# Antibody substitutions against the regulator of nucleoside diphosphate kinase

The target is the regulator of nucleoside diphosphate kinase from Gammaproteobacteria: MQDLTHIPIFVKQSDFQVLSEFLKRNRSEAALDLQSEIDRADIVADSDYKNDFVCIDSTVTFIDLDSSAQTRVMLVMPWQANVTQLKISVLSPIGCALLGLQQGSEIEWPLLNGKVRRLSVLGIEIPDTSNQRSRVASVS

The starting antibody Fv, numbered sequentially along each chain, is: VH: QVQLQQSGAELMKPGASVKISCKSTGYSILDSPIEWIKQRPGHGLEWIGEIFALLRAINYNEKFKGKATFTADTSSNTAYMQLSSLTFEDSAVYYCARAVNYGGGLYMAYWGQGTSVTVSS VL: DIVMTQSPSSLSASLGGRVTITCKASQDISNYIGWYQHRPGKGPRLLIHYASRLAPGIPSRFSGGGSGRDYSFNISNLEPEDIATYYCLQISSPPTFGGGTKLEIK

Structure prediction before any mutation:
């Protein structure tokens, strides 16, 4: 987690506002880590956002460069989390690490046993309310 | 071929702990969640929780918090569930399962053969 | 938690016949439901995901449908290997199973 401070991250202004309000009320160790991440981020006005970095409600496809396995998750606020539906809390270690990453970014990701994997962000999709279900549900 | 091989049957005393293993062949336990399920006679199937090792994500059914603990060892490609402070209510068959993303969520696609735990005094 | 009410609890049918099993969810689950076959002595087997989609390698005599809160599962052209208990599972959160349907062939 802390080794990620050298990778540039970006936070959409509306996300920064929502997260800042949430973090005022939630002071866990995970919340402090997330606060540290958003405090170092470049804040991007919503009108300037070009679907080029991971936001709240983004669907992120990333690849484990060591195994070539791909994983697709949606980054959500903590009360929306559902791992069975691949909705990952922004407070989770992986959620915090993904927030603000640009497409093509590589990160070193420590596993529970301390081994380090290399992950790369392959794609970022944001919800279009008219098509949100089809984007999440359609793989075949 | 994807297979999950669970450890053998356990006969335990109340108050003890037991650790059930779930060894994967044909895929890495890192790459998808491992689910744990309890089946007591007459009670059907009950989800205990899950571990998604790549994401460092562990989620427990509220009913099993404090009862079950999940770990994973990627070097042996084996997931574990420990059940603590065993009671008669913990007598059941326990399954592990690999969740697979079929483009509409994660479904428990591959299951182990089950591990019978019997708690008796 | 979302309660899955599965009907019937047991079922008897003839070889070559057709059976229908239903699950009703306590709230809208938006097709996030799978159907499983559990034969004695084996782990469960996924047959249907996302309400109606066949899992890999599953023959088309298995089918599923429904929407919202009301879901169904069908087996046509029953074979002896279909003797099993069948379960629905919703995956919205937390995952919950229906009570199961024990199928017998007479």
């Amino acid at each position: 987690m802390q080794d990620l401070t050298h990778i540039p991250i970006f936070v959409k202004q509306s996300d920064f506002q929502v997260l800042s309000e949430f973090l005022k009320r939630n002071r866990s160790e995970a919340a402090l880590d997330l606060q540290s991440e958003i405090d170092r981020a470049d804040i991007v006005a919503d009108s300037d956002y070009k679907n080029d970095f991971v936001c709240i409600d983004s669907t992120v496809t990333f690849i484990d460069l060591d195994s070539s396995a791909q994983t697709r998750v949606m980054l959500v606020m903590p009360w929306q989390a559902n791992v069975t539906q691949l909705k990952i809390s922004v407070l989770s270690p992986i959620g915090c690490a993904l927030l603000g990453l640009q497409q093509g970014s590589e990160i070193e990701w420590p596993l529970l046993n301390g081994k380090v994997r290399r992950l790369s962000v392959l794609g970022i999709e944001i919800p279009d309310t008219s098509n949100q279900r089809s984007r999440v549900a359609s793989v075949s | 071929q994807v297979q999950l091989q669970q450890s053998g049957a356990e006969l335990m005393k109340p108050g003890a702990s037991v650790k059930i293993s779930c060894k994967s062949t044909g895929y890495s336990i890192l790459d998808s969640p491992i689910e744990w399920i309890k089946q007591r006679p007459g009670h059907g199937l009950e989800w205990i929780g899950e571990i998604f090792a790549l994401l460092r994500a562990i989620n427990y059914n509220e009913k099993f918090k404090g009862k079950a603990t999940f770990t994973a060892d990627t070097s042996s490609n084996t997931a574990y569930m420990q059940l603590s402070s065993l009671t008669f209510e913990d007598s059941a068959v326990y399954y592990c399962a690999r969740a697979v993303n079929y483009g509409g969520g994660l479904y428990m696609a591959y299951w182990g053969q089950g591990t019978s735990v019997t708690v008796s005094s | 938690d979302i309660v899955m009410t599965q009907s019937p609890s047991s079922l008897s049918a003839s070889l070559g016949g057709r059976v229908t099993i239903t699950c009703k969810a306590s709230q809208d689950i938006s097709n996030y439901i799978g159907w499983y076959q559990h034969r004695p002595g084996k782990g469960p087997r996924l047959l249907i995901h996302y309400a109606s989609r066949l899992a890999p390698g599953i023959p088309s005599r298995f089918s599923g449908g429904g929407s919202g809160r009301d879901y169904s599962f069908n087996i046509s052209n029953l074979e002896p290997e279909d003797i099993a208990t069948y379960y629905c599972l919703q995956i919205s959160s937390p995952p919950t199973f229906g009570g199961g349907t024990k199928l017998e062939i007479k």

All structures and effects described here are computational predictions, and none has been confirmed by experiment.

## H:F52W and L:S93G

Combining H:F52W in the heavy chain (H:) with L:S93G in the light chain (L:) gives a much higher predicted affinity. In CDR-H2, H:F52 rests against target residue T71 (target residues carry no prefix). Tryptophan keeps that contact and extends to V83, V73 and L86, while H:L106 also gains contact with V83. In CDR-L3, L:S93 only grazes N82, and glycine grazes N82 and T84.

The larger indole ring plausibly covers this mostly nonpolar patch more fully, although its contribution cannot be separated from that of the glycine. The double mutant becomes the current lead.

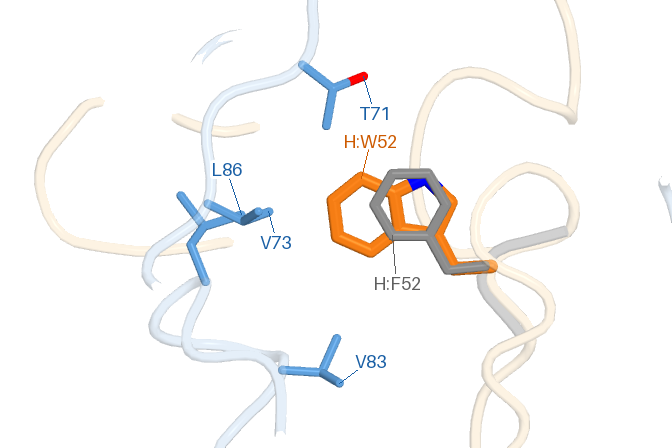
H:F52W with T71, V73, V83 and L86, showing the old side chain in gray, the new one in orange and target residues in blue. In every panel, a dashed line is a polar contact in that particular model; a bond that most other predictions lack is treated as absent in the text.

## H:I51R and H:N59D

The mutant carrying H:I51R and H:N59D is predicted to bind far worse than the current lead. Both positions lie in CDR-H2, where H:I51 makes no consistent target contact and H:N59 merely brushes V83. The mutant cannot be placed reliably on the target, so its contacts offer no explanation. One or both new charges may disturb the loop that presents H:W52. Neither substitution is kept.

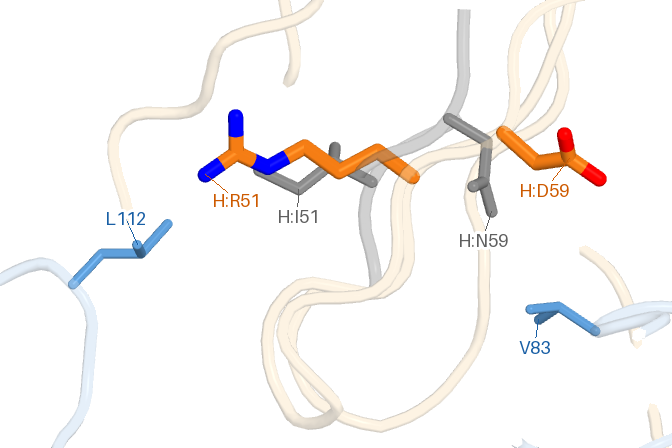
H:I51R and H:N59D with target residues V83 and L112.

## H:L30I, H:R56L and H:L106F

Together, H:L30I, H:R56L and H:L106F have a strongly negative predicted effect. In the current lead, H:L30 of CDR-H1 lies against L111. H:R56 of CDR-H2 contacts W109, L111 and L112 and hydrogen-bonds to the P110 backbone. H:L106 of CDR-H3 sits against V83, T84 and L86, with a hydrogen bond between its backbone and that of T84.

No dependable binding geometry emerges for the mutant. All the replacements are hydrophobic, which suggests that nonpolar character alone is insufficient, but the loss cannot be assigned to any one of them. The current lead stands.

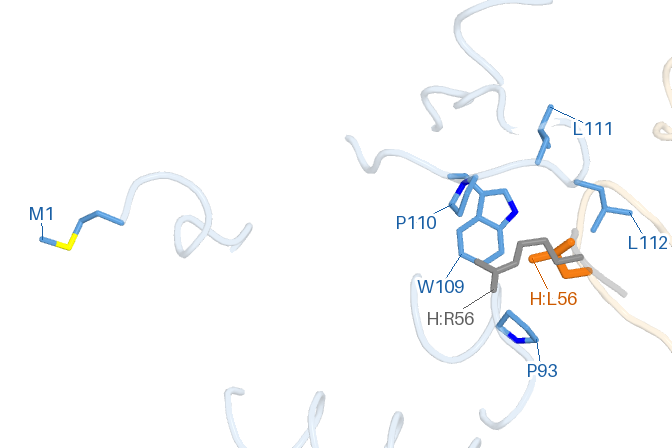
H:R56L with nearby target residues, including P93, W109, P110, L111 and L112.

## H:A53S

Predicted affinity is essentially unchanged by H:A53S. Alanine and serine at this CDR-H2 position both make only glancing contact with L111. The added hydroxyl appears to be tolerated without finding a partner on the target, and alanine is retained.

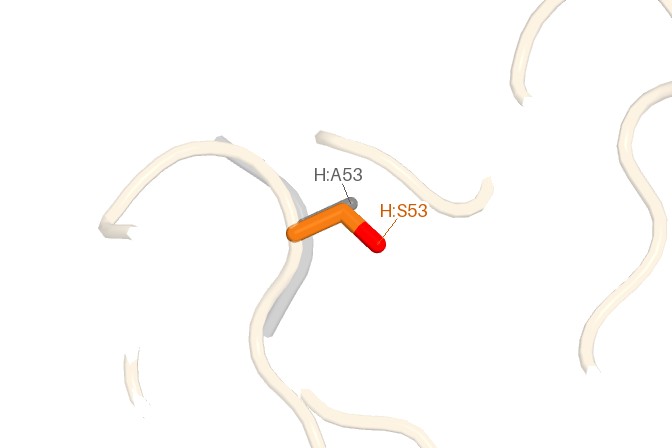
H:A53S, with no target residue near enough to be drawn.

## H:A99L

With H:A99L in CDR-H3, the antibody is predicted to bind better. Alanine has no persistent target contact, and leucine only just reaches V83 and T84. More changes occur around it: H:P33 meets V83, H:W52 reaches I88, and L:I91 gains a backbone hydrogen bond to N82. In exchange, H:N101 loses contact with L86 and H:L106 with V83.

The benefit may therefore be indirect, with the bulkier side chain adjusting how neighboring loops sit on the target. This mutant becomes the current lead.

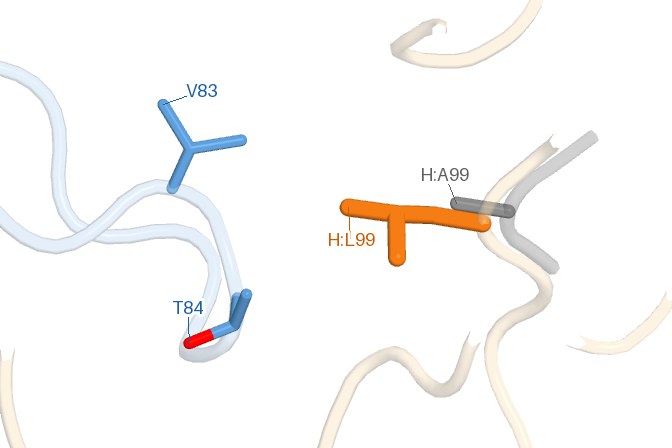
H:A99L with target residues V83 and T84.

## H:R56K

The substitution H:R56K gives a much lower predicted affinity. Arginine in the current lead contacts P93, W109, P110, L111 and L112 and hydrogen-bonds to the P110 backbone. Lysine preserves all of these interactions and the positive charge, so the contacts do not explain the result. A chemically conservative exchange is evidently not always a safe one, and arginine stays.

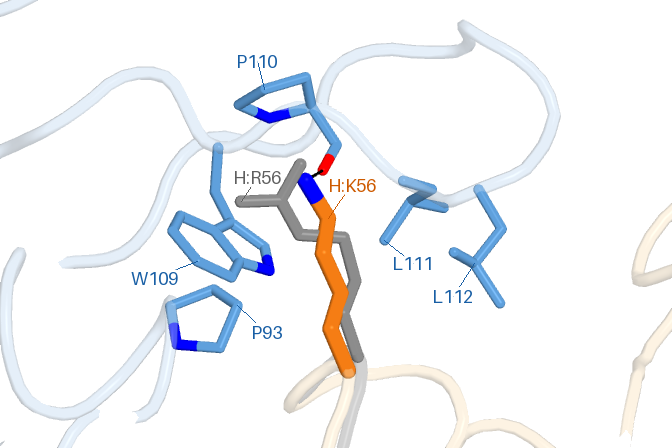
H:R56K with target residues P93, W109, P110, L111 and L112.

## H:D31K, H:R56L and L:I91V

The predicted effect of combining H:D31K, H:R56L and L:I91V is strongly negative. H:D31 in CDR-H1 only skims A69, but the other positions are closely engaged. H:R56 lies against P93 and the W109 to L112 segment, while L:I91 in CDR-L3 rests on T84 and makes backbone hydrogen bonds to N82, T84 and Q85.

The mutant has no reliable modelled placement and is set aside. It shares H:R56L with the earlier triple mutant, which casts suspicion on that substitution without isolating it.

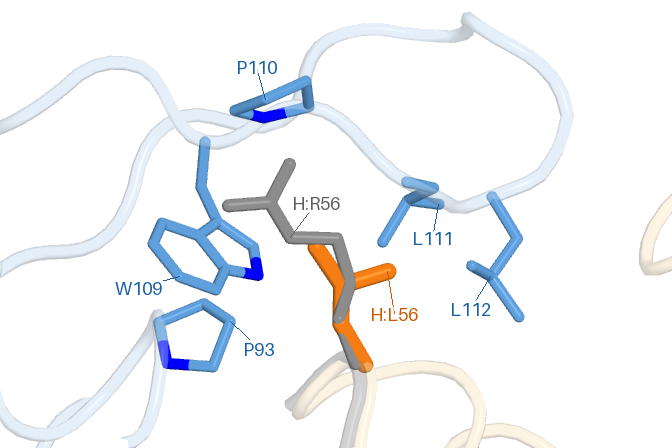
H:R56L beside target residues P93 and W109 to L112.

## H:L30N and L:Y32L

Predicted affinity is lower with H:L30N and L:Y32L. Where H:L30 fits against L111, asparagine makes only marginal contact with L111 and R117. In CDR-L1, leucine maintains the contact that L:Y32 has with Q85. Weakening the nonpolar pairing with L111 is a plausible cause, though a cost from removing the aromatic ring cannot be excluded. The pair is not carried forward.

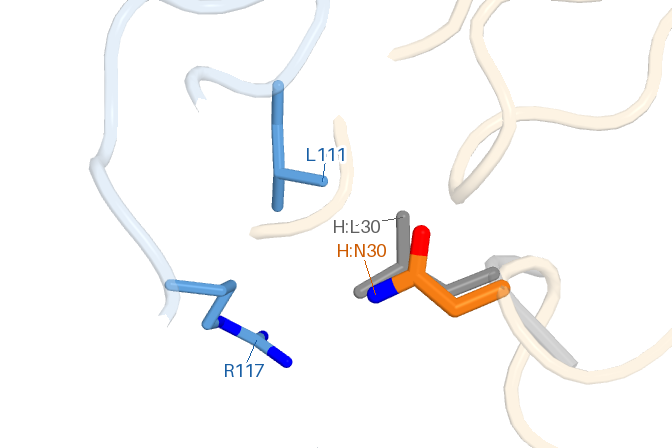
H:L30N with target residues L111 and R117.

## H:G105V and L:Y32T

The mutant with H:G105V and L:Y32T is predicted to bind about as well as the current lead. Valine in CDR-H3 brushes T84, as glycine does. Threonine retains only a faint version of the tyrosine's contact with Q85, and L:I91 loses its backbone hydrogen bond to that residue, while H:L106 regains V83. These changes may offset one another, or close contact with Q85 may matter little. The current lead is unchanged.

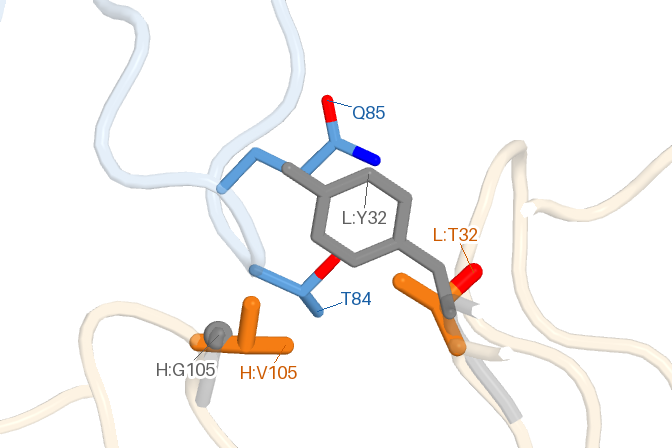
L:Y32T and H:G105V with target residues T84 and Q85.

## L:I33L

L:I33L has a neutral predicted effect. Neither isoleucine nor leucine at this CDR-L1 position contacts the target consistently, and exchanging the isomers presumably leaves the loop much as it was. Isoleucine is retained.

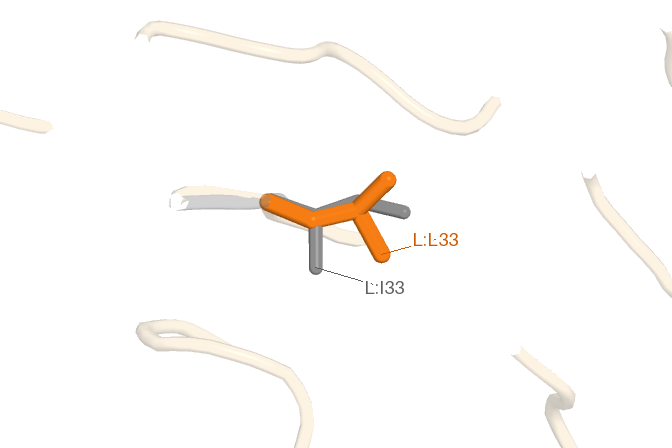
L:I33L, with no target residue close enough to appear.

## H:L106Q

On introducing H:L106Q, the antibody is predicted to bind far worse. Glutamine keeps the leucine's contacts with T84 and L86 and the hydrogen bond between backbones at T84. It even adds a hydrogen bond to the V83 backbone, although H:W52 loses contact with L86.

A likely interpretation is that a polar amide suits this nonpolar cluster poorly. An amide must shed water to enter an interface, and a new hydrogen bond need not repay that cost. Leucine stays.

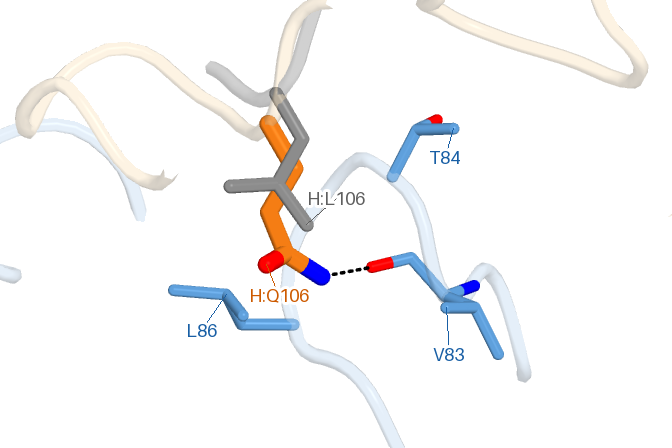
H:L106Q with target residues V83, T84 and L86.

## L:S92N

L:S92N leaves predicted affinity about the same. Serine at this CDR-L3 position forms backbone hydrogen bonds to N82 and Q85, whereas asparagine keeps only the link to N82. The bond to Q85 thus appears dispensable. The substitution is not adopted.

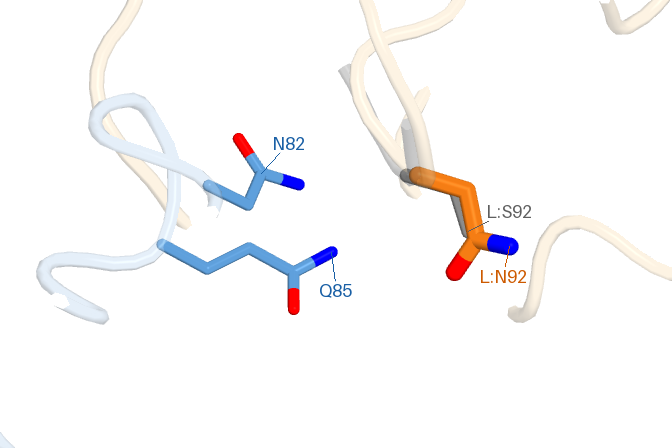
L:S92N with target residues N82 and Q85.

## L:S92K

The predicted effect of L:S92K is also neutral. Lysine likewise preserves the backbone hydrogen bond to N82 and gives up the one to Q85. Tolerance of a long, charged replacement fits a position that works mainly through its backbone. Serine remains in the current lead.

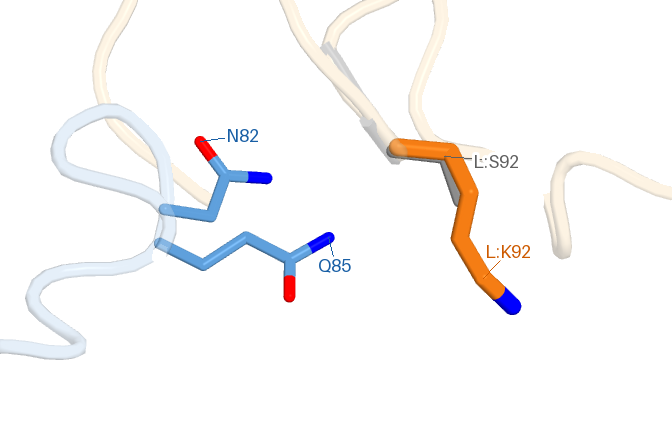
L:S92K with target residues N82 and Q85.

## H:R56E, H:L106P and L:Y32N

With H:R56E, H:L106P and L:Y32N, predicted affinity is much lower. Glutamate gives up the arginine's broad contact and only grazes L112. Proline lies against Q85 and L86 but loses the backbone hydrogen bond with T84, consistent with its lack of an amide hydrogen. Asparagine scarcely reaches Q85, on which the tyrosine rests.

The antibody also shifts on the target, separating H:W52 from T71 and breaking the hydrogen bonds from H:L54 to W109 and from framework residue H:T74 to N113. This widespread disruption cannot be traced to one substitution, and none is kept.

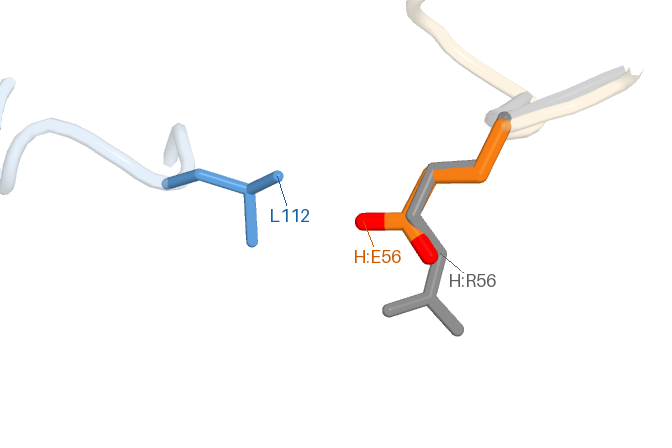
H:R56E with target residue L112, with the old binder superimposed on the new pose.

## H:A57I, H:G103D and H:G105I

The combination of H:A57I, H:G103D and H:G105I is predicted to bind better. In CDR-H2, H:A57 has no stable target contact, whereas isoleucine settles against I88 and I94. In CDR-H3, H:I105 rests on Q85 where glycine only brushes T84, and neither H:G103 nor H:D103 engages the target consistently. H:L106 regains V83, while H:L55 loses I88 and L:I91 loses its backbone hydrogen bond to Q85.

Fuller coverage of the hydrophobic I88 and I94 patch is an attractive explanation, but replacing the glycines could also help by stiffening CDR-H3. All three substitutions enter the current lead.

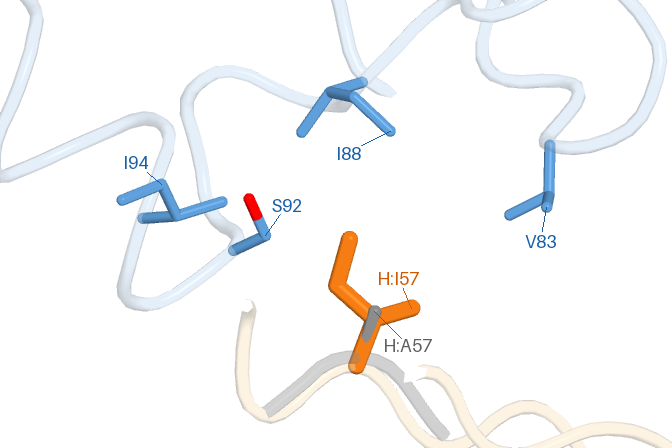
H:A57I with target residues V83, I88, S92 and I94.

## H:R56V

H:R56V makes little difference to predicted affinity. Valine keeps the arginine's contacts with W109, L111 and L112 but loses both the contact and the hydrogen bond with P110. In this background, then, neither that bond nor the positive charge seems essential.

The contacts do not reveal why valine is tolerated when lysine is not. The neighboring H:I57 may reduce reliance on this position, but the mutants derive from different leads, so side chain and background cannot be disentangled. Arginine is retained.

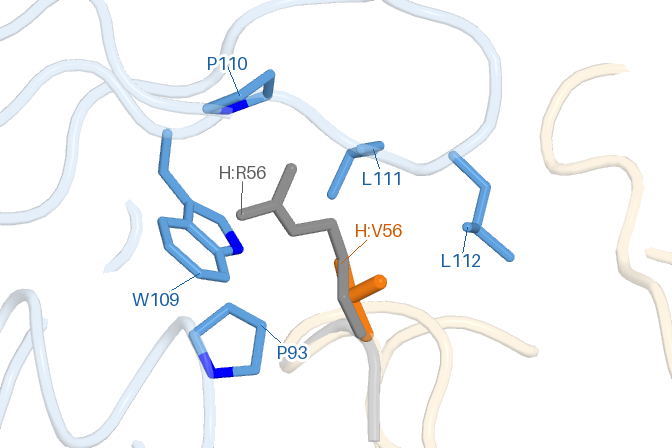
H:R56V with target residues P93, W109, P110, L111 and L112.

## H:D31E and L:S92R

A mutant bearing H:D31E and L:S92R is predicted to bind about as well as the current lead. The longer glutamate turns a slight touch on A69 into a close contact and hydrogen-bonds to S67. Arginine keeps the serine's backbone hydrogen bonds to N82 and Q85, while H:I105 loses its contact with Q85. The new interactions may be worth little in competition with water, or may be offset by that loss. Neither substitution is adopted.

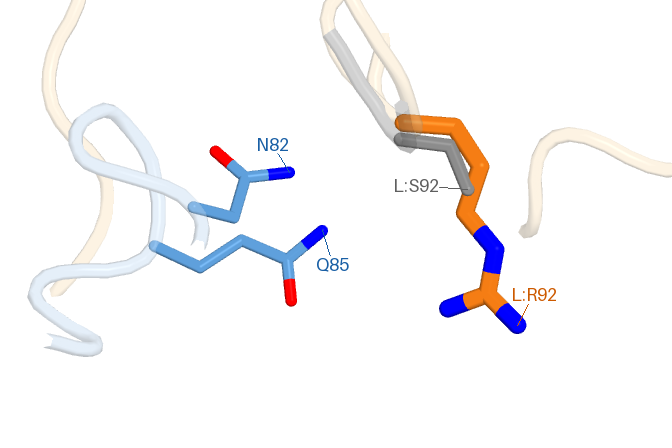
L:S92R with target residues N82 and Q85.

## The resulting design

The best design overall carries H:F52W, H:A57I, H:A99L, H:G103D, H:G105I and L:S93G. It is predicted to bind far better than the starting antibody, and its interface is modelled with confidence.

Its sequence is: VH: QVQLQQSGAELMKPGASVKISCKSTGYSILDSPIEWIKQRPGHGLEWIGEIWALLRIINYNEKFKGKATFTADTSSNTAYMQLSSLTFEDSAVYYCARLVNYDGILYMAYWGQGTSVTVSS VL: DIVMTQSPSSLSASLGGRVTITCKASQDISNYIGWYQHRPGKGPRLLIHYASRLAPGIPSRFSGGGSGRDYSFNISNLEPEDIATYYCLQISGPPTFGGGTKLEIK

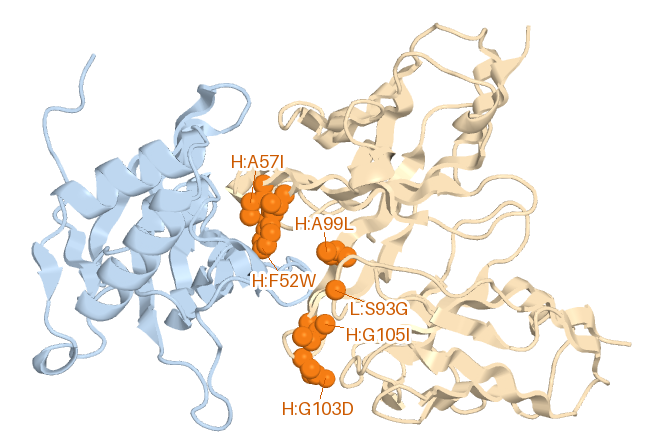
The whole final complex, with the target in pale blue, the binder in pale orange and side chains that differ from the start as orange spheres.

## What this target wants from a binder

The predictions favor broad, well-fitted nonpolar coverage, much of it from CDR-H2. A large aromatic at H:W52 spans T71, V73, V83, L86 and I88, while aliphatic H:L55 and H:I57 together cover F62, I88 and I94. Leucine is favored at H:L106 against V83, T84 and L86, at H:L99 in an apparently supporting role, and probably at H:L30 against L111. The evidence for H:W52, H:I57 and H:L30 comes only from combined substitutions, and that for H:L55 only from its contacts.

Backbone hydrogen bonds complete the modelled interface, linking H:L54 to W109, H:L106 to T84, and L:I91 and L:S92 to the loop around N82. L:S92 accepts varied polar side chains without predicted gain. Against W109 to L112, the predictions support H:R56, with valine an equivalent in the final background.

The predictions argue against lysine in place of H:R56 and glutamine in place of H:L106. Combined mutants also suggest caution with leucine or glutamate at H:R56, proline or phenylalanine at H:L106, and new charges at H:I51 and H:N59. Overall, they favor extending hydrophobic contact around the existing backbone pairing over adding side-chain hydrogen bonds.